A serine in one of the target's strands sat in the middle of the binding site, with the nanobody's CDR3 hydrogen-bonded to it from three backbone positions. The target was a bacterial PqqD family protein. All the structures and binding outcomes here came from computation, not measurement.

Target: MKAQEAVVFTDLDDGSAVLLHLDNKFYYSLNESGSFMWQLIEKNDGAMSKEKLVEALCEQFDVSPDQAQSDVSEFIEDLTREGLISVKSDS

Starting nanobody: QVQLQESGGGLVQAGGSLRLSCAASGRIDDNFAMGWFRQAPGKEREFVAAIRWGSGTTNYADSVKGRFTISRDNAKNTVYLQMNSLKPEDTAVYYCAALEFYSSGLGKIYWGQGTQVTVSS

This is the structural model for those sequences.
């Protein structure tokens, strides 16, 4: 999955952040885990996967694997729906 | 649904002070932060300051640290921005924002209509 280039990330320095989609001018909040996952997706330029995000989330936060799987899936679905990332289909 | 009303903008000379207020008409709880962004002509909207509604933790953009202070009154659902030592580069439309955080990670931002702050040299 790959972050769209037209998205600006603003760190709020308390673990939270804001995204701005430059094409549609919509703004989104990110909580601590959302900001962490976004930065991993952006840093890895298309190499990040749901499985790697779940692993990273469990390592960084006090969250069960089942909760992490649910949160990652919902986060990616939300990002995709809002046009903030692109996800290549696996065949 | 959250609605936000800013007030307190205006014209001030460099070195002067202004205090902005923003009242929320919806429910604000511990899943929110409130704060201020600003947008100068021809630029993107940029972060200024925020306060977490539950903890009271404050954060500031580097460009305003030491000059601006964010505070809140939970009983009035109101956030304040005290702006001191104002510079011409602080000139912008200042937007109140309520950041609603969701547990999955991606949330919403509610915006006020903006209030103009103009700092003359």
């Amino acid at each position: 999955m790959k972050a769209q280039e037209a998205v600006v990330f603003t760190d709020l320095d308390d673990g939270s952040a804001v995204l701005l989609h430059l094409d549609n001018k919509f703004y989104y909040s990110l909580n601590e885990s959302g900001s962490f996952m976004w930065q991993l997706i952006e840093k890895n330029d298309g190499a990040m996967s749901k499985e790697k995000l779940v692993e990273a989330l469990c390592e960084q936060f006090d969250v069960s694997p089942d909760q992490a799987q649910s949160d990652v899936s919902e986060f990616i679905e939300d990002l995709t729906r809002e046009g903030l990332i692109s996800v290549k289909s696996d065949s | 649904q959250v609605q936000l009303q800013e007030s307190g903008g205006g014209l001030v000379q460099a070195g002067g002070s202004l205090r902005l207020s923003c009242a929320a008409s919806g429910r604000i709880d511990d899943n929110f932060a409130m704060g201020w962004f600003r947008q100068a002509p021809g630029k993107e909207r940029e972060f200024v300051a925020a306060i977490r509604w539950g903890s009271g933790t404050t954060n500031y953009a580097d460009s305003v640290k030491g000059r601006f202070t964010i505070s809140r009154d939970n009983a009035k659902n109101t956030v304040y921005l005290q702006m001191n030592s104002l510079k011409p580069e602080d000139t912008a439309v200042y937007y109140c924002a309520a950041l609603e955080f969701y547990s999955s990670g991606l949330g919403k931002i509610y915006w006020g209509q903006g209030t103009q702050v103009t700092v003359s040299s």

I number each chain sequentially, without an antibody scheme. That serine was the target's S29. CDR3 ran past it and N31 and reached an acidic helix bearing D71, E74 and D78, while CDR2 met the target's loop around D14. Mutated residues always belong to the binder, and their contact partners to the target. Each step was compared with the parent sequence, the best design up to that point.

The first step combined G105N and L106F in CDR3. G105 had made a backbone hydrogen bond with N31, and L106 had nestled among Y28, F75, D78, L79 and L84. Far weaker binding was computed for the pair, and the model could no longer place the binder reliably. Both mutations added bulk to a closely fitted turn, so either could have been responsible.

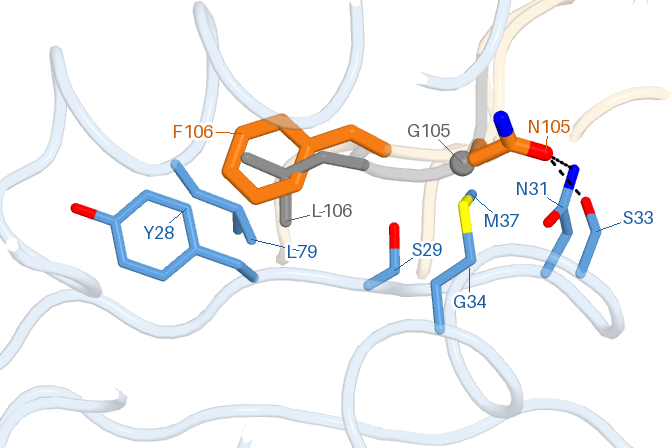
G105N and L106F near target Y28, N31 and L79, with old side chains gray, new ones orange and target residues blue. Each close-up shows one of several predicted models, with close polar atoms joined by dashes; only those that persist from model to model count as bonds in the text.

Next came L99I, F101I and I109T. L99 had touched S29, F101 had lain across S16, S29, L30 and N31, and I109 had covered V18 and Y27 through S29. Predicted binding deteriorated sharply. Neither new isoleucine held a steady contact, T109 made only a backbone bond with Y27, and the binder shifted, losing several framework contacts. Probably too much nonpolar cover had been stripped from the strand at once.

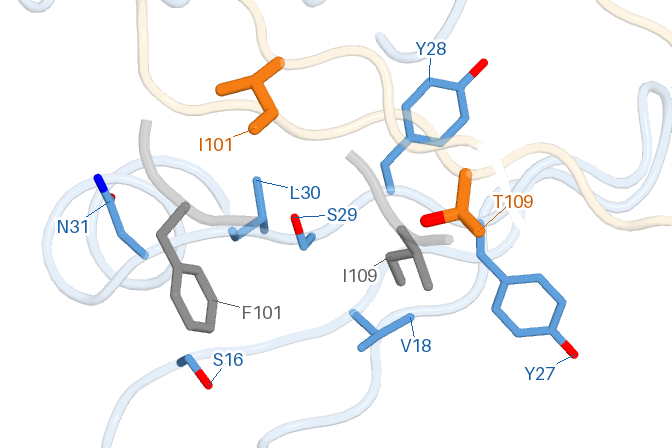
F101I and I109T beside target S16, V18 and Y27 through N31.

K108S shortened a residue whose backbone bonded to S29. With the binder carrying it, affinity was expected to hold steady. Serine kept the same bond, which suggested that the lysine side chain had contributed little. The starting design remained the parent sequence.

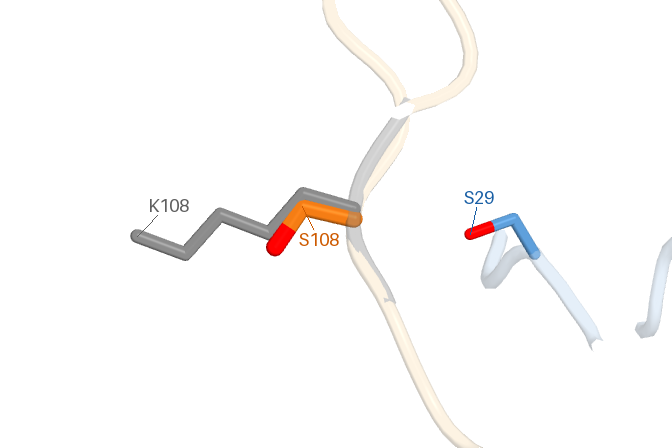
K108S beside target S29.

G105E altered only the glycine whose backbone paired with N31. When it was applied, modelled binding went down steeply, and no dependable pose emerged. Since asparagine here had also accompanied a collapse, I inferred that the turn needed glycine's small size or its backbone freedom.

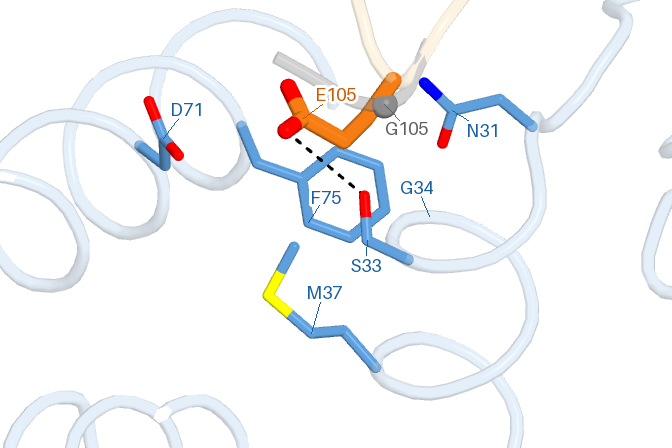
G105E among target N31, S33, G34, M37, D71 and F75.

The following step brought Y102R, S103R and I109V. Y102 had bonded to N31 through its backbone, S103 had only grazed N31, S33 and D71, and I109 had rested on V18 and Y27 through S29. The computation gave tighter binding, and this became the parent sequence. R102 kept the backbone bond and formed salt bridges with E74 and D78, despite lying near the target's R81. R103 lay against Q67 and paired with D71. V109 still covered Y27 through S29, though framework E44 lost its salt bridge to K25. Positive charge facing the acidic helix was the likeliest explanation, but no mutation was isolated.

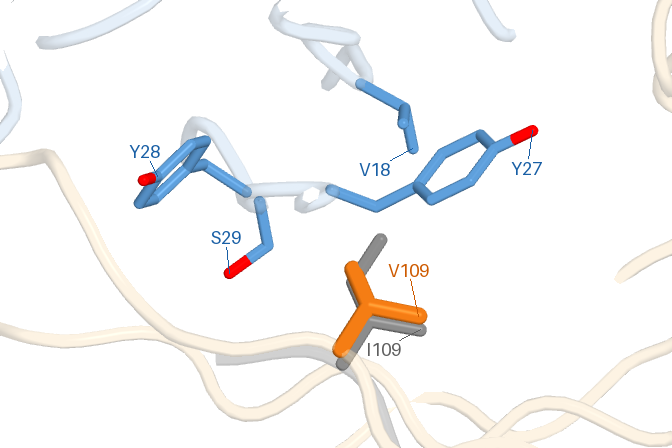
I109V against target V18, Y27, Y28 and S29.

N59T and L99V were then tried together. In the new parent, N59 of CDR2 touched D13 and D14, and L99 touched V18 and S29. Predicted binding deteriorated. T59 lay against L12 and D13, having left D14, while V99 kept both of leucine's partners. Losing the D14 contact may have mattered, although the shorter valine could also have fitted less snugly.

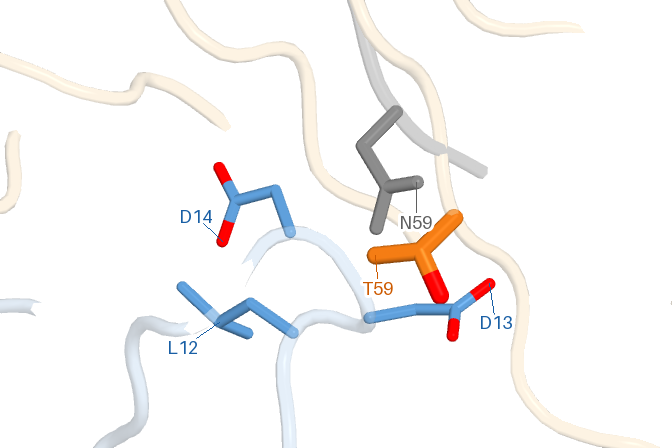
N59T beside target L12, D13 and D14.

R102L and G107S changed the arginine paired with E74 and D78 and the glycine whose backbone bonded to S29. With both in the binder, affinity was expected to fall a long way, and the binder found no convincing position. Leucine could not make the salt bridges, and serine may have crowded the strand, but their effects could not be separated.

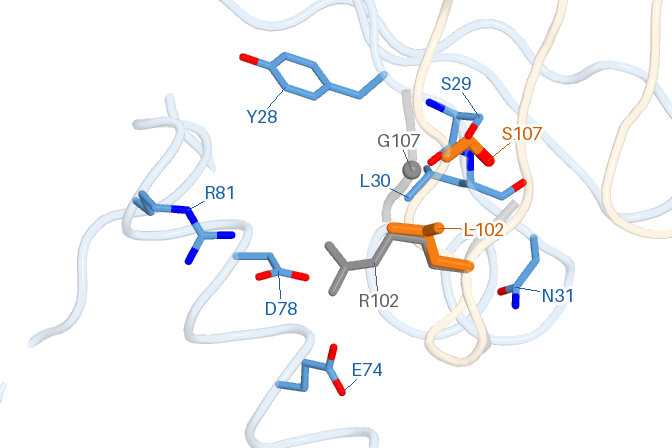
R102L and G107S laid onto the earlier pose, near target S29, N31, E74, D78 and R81.

E100D and V109T involved two residues along the target strand, where E100 had bonded to S29 through its backbone and V109 had covered Y27 through S29. Once they were applied, modelled binding went down markedly. D100 scarcely reached S29, and T109 touched Y27 and hydrogen-bonded to S29 but left Y28. The contacts of L99 with S29 and G105 with N31 also disappeared. Apparently one new polar bond could not compensate for a loop that sat less well.

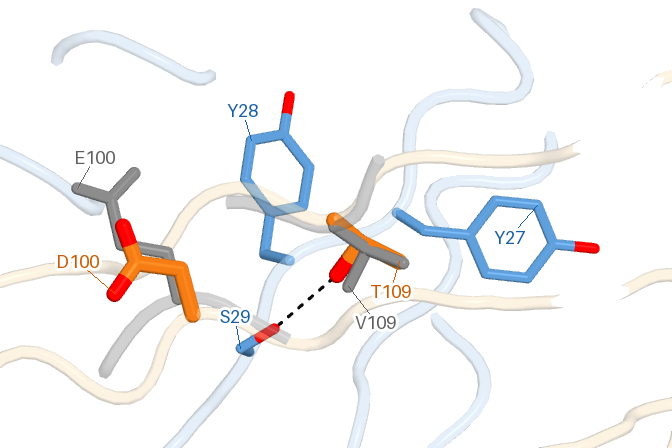
E100D and V109T beside target Y27, Y28 and S29.

S104D replaced a serine resting against E74. Weaker binding was computed for it. The aspartate sat close to both D71 and E74, and repulsion plausibly displaced the turn: L106 gained contacts with D78 and E82 but left F75, G105 lost its bond to N31, and L99 came away from S29.

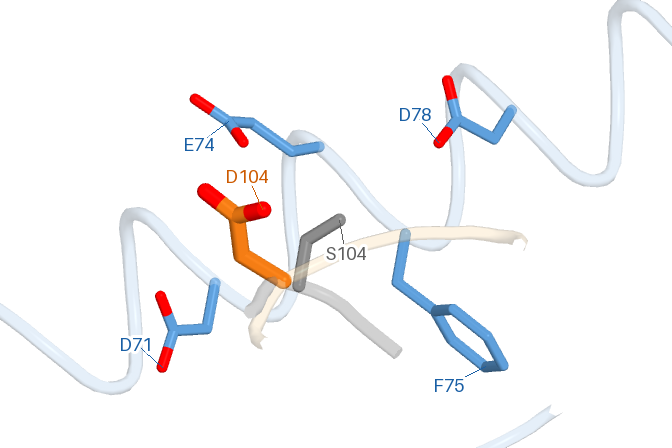
S104D facing target D71, E74, F75 and D78.

N59H and R102E changed the asparagine beside D13 and D14 and the arginine bridging to E74 and D78. Binding after these mutations was predicted to deteriorate. H59 touched only D14, and E102 retained the backbone bond to N31 without either salt bridge. Reversing the charge beside an acidic helix seemed the likelier cost, though histidine may have shared in it.

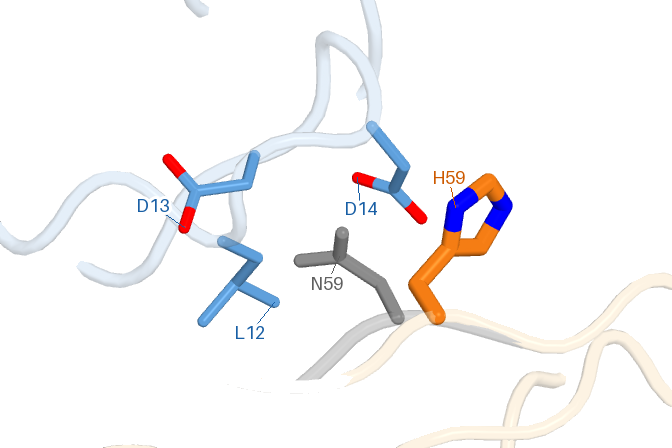
N59H near target L12, D13 and D14.

S104T and K108D altered the serine on E74 and the lysine whose backbone held S29. With the binder carrying both, expected affinity held about steady, and the parent sequence was kept. T104 stayed on E74 and added a hydrogen bond to D78, while D108 preserved the S29 bond. Position 108 appeared to tolerate even a charge reversal, unless the two effects cancelled.

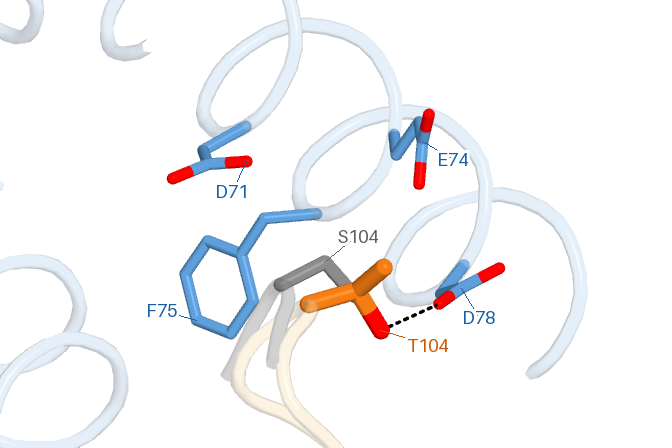
S104T facing target D71, E74, F75 and D78.

Another step combined N59T, R103K and G107A. N59 had touched D13 and D14, R103 had engaged Q67 and D71, and G107 had paired with the S29 backbone. When these were applied, modelled binding dropped a great deal. The binder shifted, T59 had no stable partner, and K103 only brushed E74 and D78. A107 kept its backbone bond and R102 found E82, but F47 left L12 and R52 lost its salt bridge to D14. The move seemed to have cost the binder its hold on that loop, with no single mutation clearly to blame.

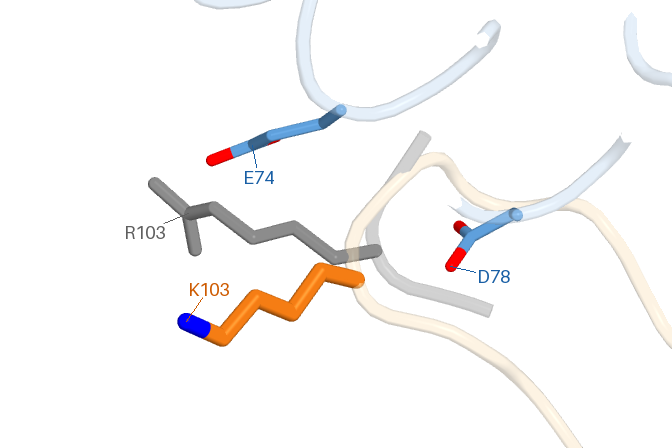
R103K near target E74 and D78, with the old binder laid onto the new pose.

R52Q, N59D and L99V changed the salt bridge partner of D14, the asparagine beside D13 and D14, and the leucine on V18 and S29. Much weaker binding was computed. Q52 made no lasting contact, D59 put a negative charge next to D14, and V99 hardly reached S29. Exchanging attraction for repulsion at the acidic loop probably explained a good part of the loss.

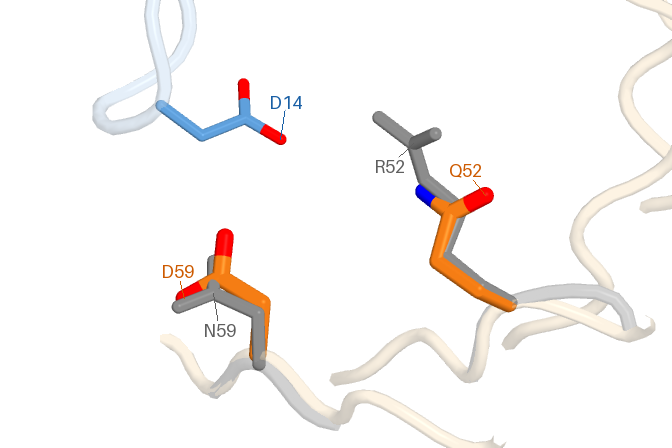
R52Q and N59D near target D14, with the old binder laid onto the new pose.

T57S trimmed a CDR2 residue that had no regular contact with the target. Predicted binding remained comparable. Serine made no contact either, so the missing methyl group presumably mattered little, and the parent sequence stayed as it was.

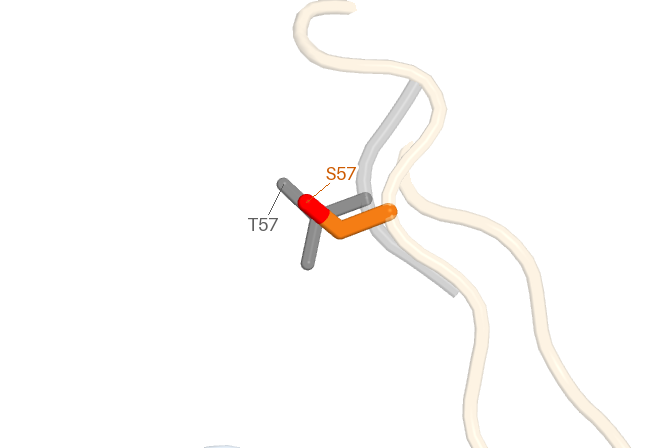
T57S, with no target residue close enough to be drawn.

A33S added a hydroxyl to a CDR1 residue that also stood clear of the target. With it in the binder, affinity was expected to rise, and the variant became the parent sequence. The new serine had no steady partner on the target, so the contacts did not explain the gain. An effect on the neighbouring binder loops was possible, but only a guess.

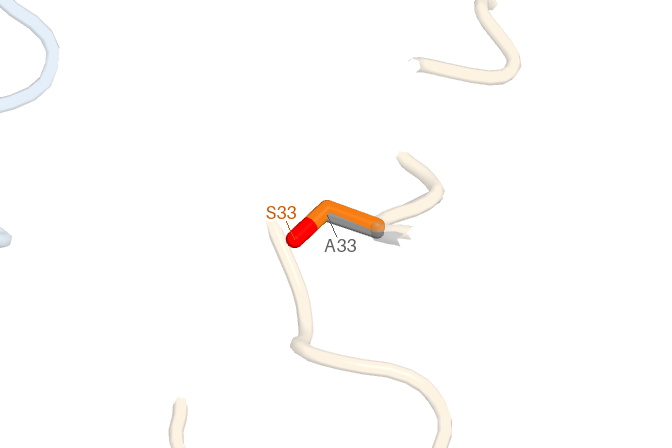
A33S in the binder, with no target residue near enough to show.

S104N and K108W enlarged the serine against E74 and the lysine bonded to S29. When they were applied, modelled binding went down. Yet N104 kept E74 and bonded to D78, and W108 kept its backbone bond while reaching F26 and Y28. The added contacts gave no account of the loss, though the larger side chains might have strained the loop.

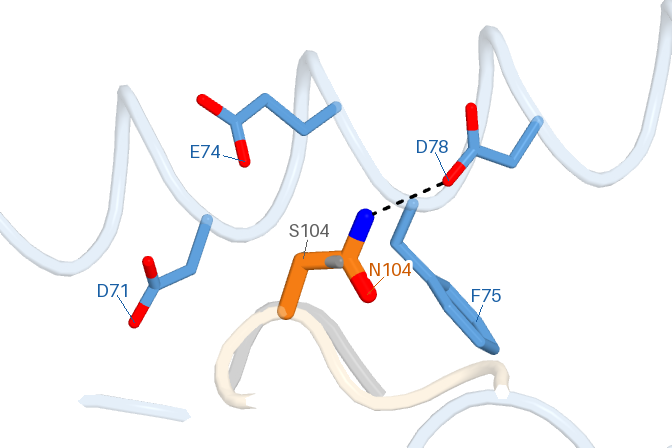
S104N facing target D71, E74, F75 and D78.

R52F and R103K replaced two arginines. R52 had held D14 by a salt bridge and a hydrogen bond to its backbone, and R103 had engaged N31, Q67 and D71. The computation gave weaker binding. F52 merely leaned on D14, and K103 only skimmed N31, S33, Q67 and D71. Both salt bridges were gone, suggesting that lysine, despite its charge, lacked the reach or bonding geometry of arginine.

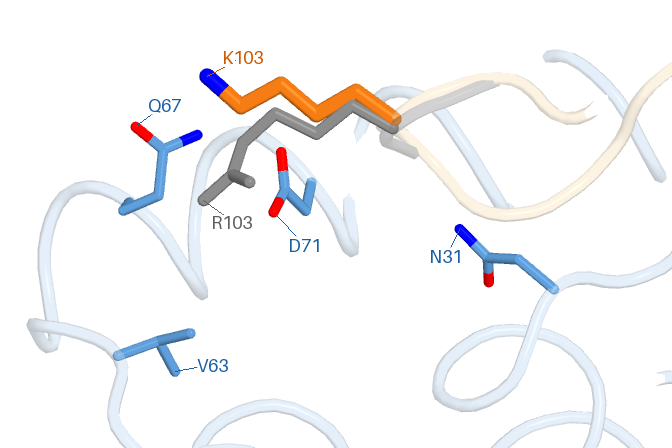
R103K near target N31, V63, Q67 and D71.

T57S and K108S were then combined, the threonine having had no steady partner and the lysine its backbone bond to S29. Predicted binding improved, and both mutations were retained. S57 still made no contact and S108 kept the same bond. Each had been about neutral alone in an earlier parent, and the contacts offered no reason why the pair helped here.

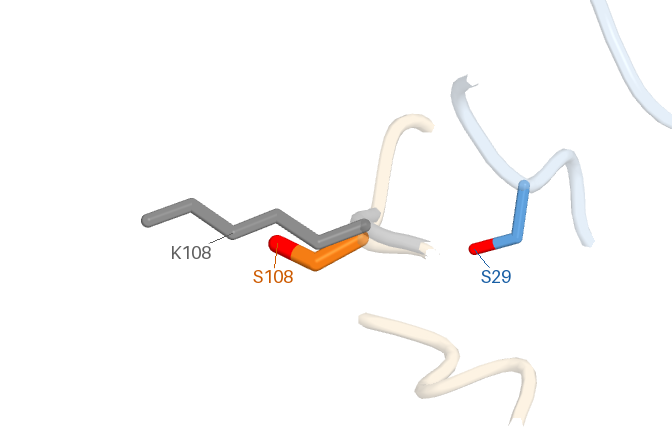
K108S beside target S29.

That design was the best of the run, with a confidently modelled interface and far better predicted binding than the start. It carried A33S, T57S, Y102R, S103R, K108S and I109V.

Final nanobody: QVQLQESGGGLVQAGGSLRLSCAASGRIDDNFSMGWFRQAPGKEREFVAAIRWGSGSTNYADSVKGRFTISRDNAKNTVYLQMNSLKPEDTAVYYCAALEFRRSGLGSVYWGQGTQVTVSS

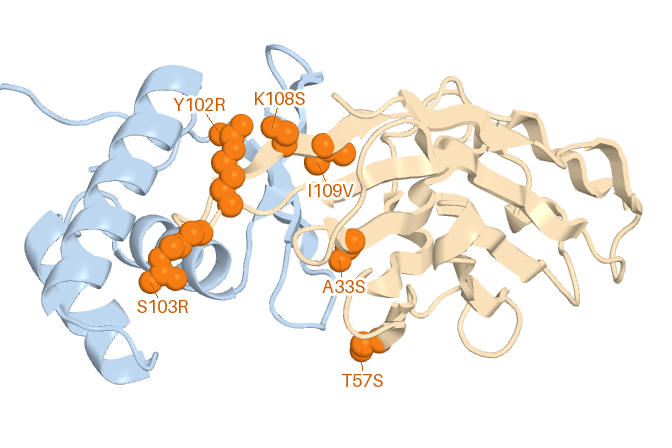
The final complex, with the target pale blue, the binder pale orange and the side chains that differ from the start as orange spheres.

Taken together, the predictions favored a CDR3 that kept its backbone bonds to the target's S29 and N31, with glycine at binder positions 105 and 107, the evidence being firmer for 105. Around these bonds they favored nonpolar side chains: L106 in the patch formed by the target's Y28, F75, L79 and L84, with L99, F101 and V109 along the strand. Binder position 108 worked through its backbone, and serine sufficed there.

At the acidic edges, the predictions favored arginine: binder R52 against target D14, R103 against D71, and R102 near E74 and D78, although the R102 salt bridges were not evident in the final model. They also favored keeping binder N59 beside D14 and a small neutral residue at 104. The things to avoid were negative charge at binder positions 59, 102 and 104, added bulk in the turn from 105 to 107, lysine at 103 and threonine at 109, bearing in mind that most of these were tested only alongside other mutations.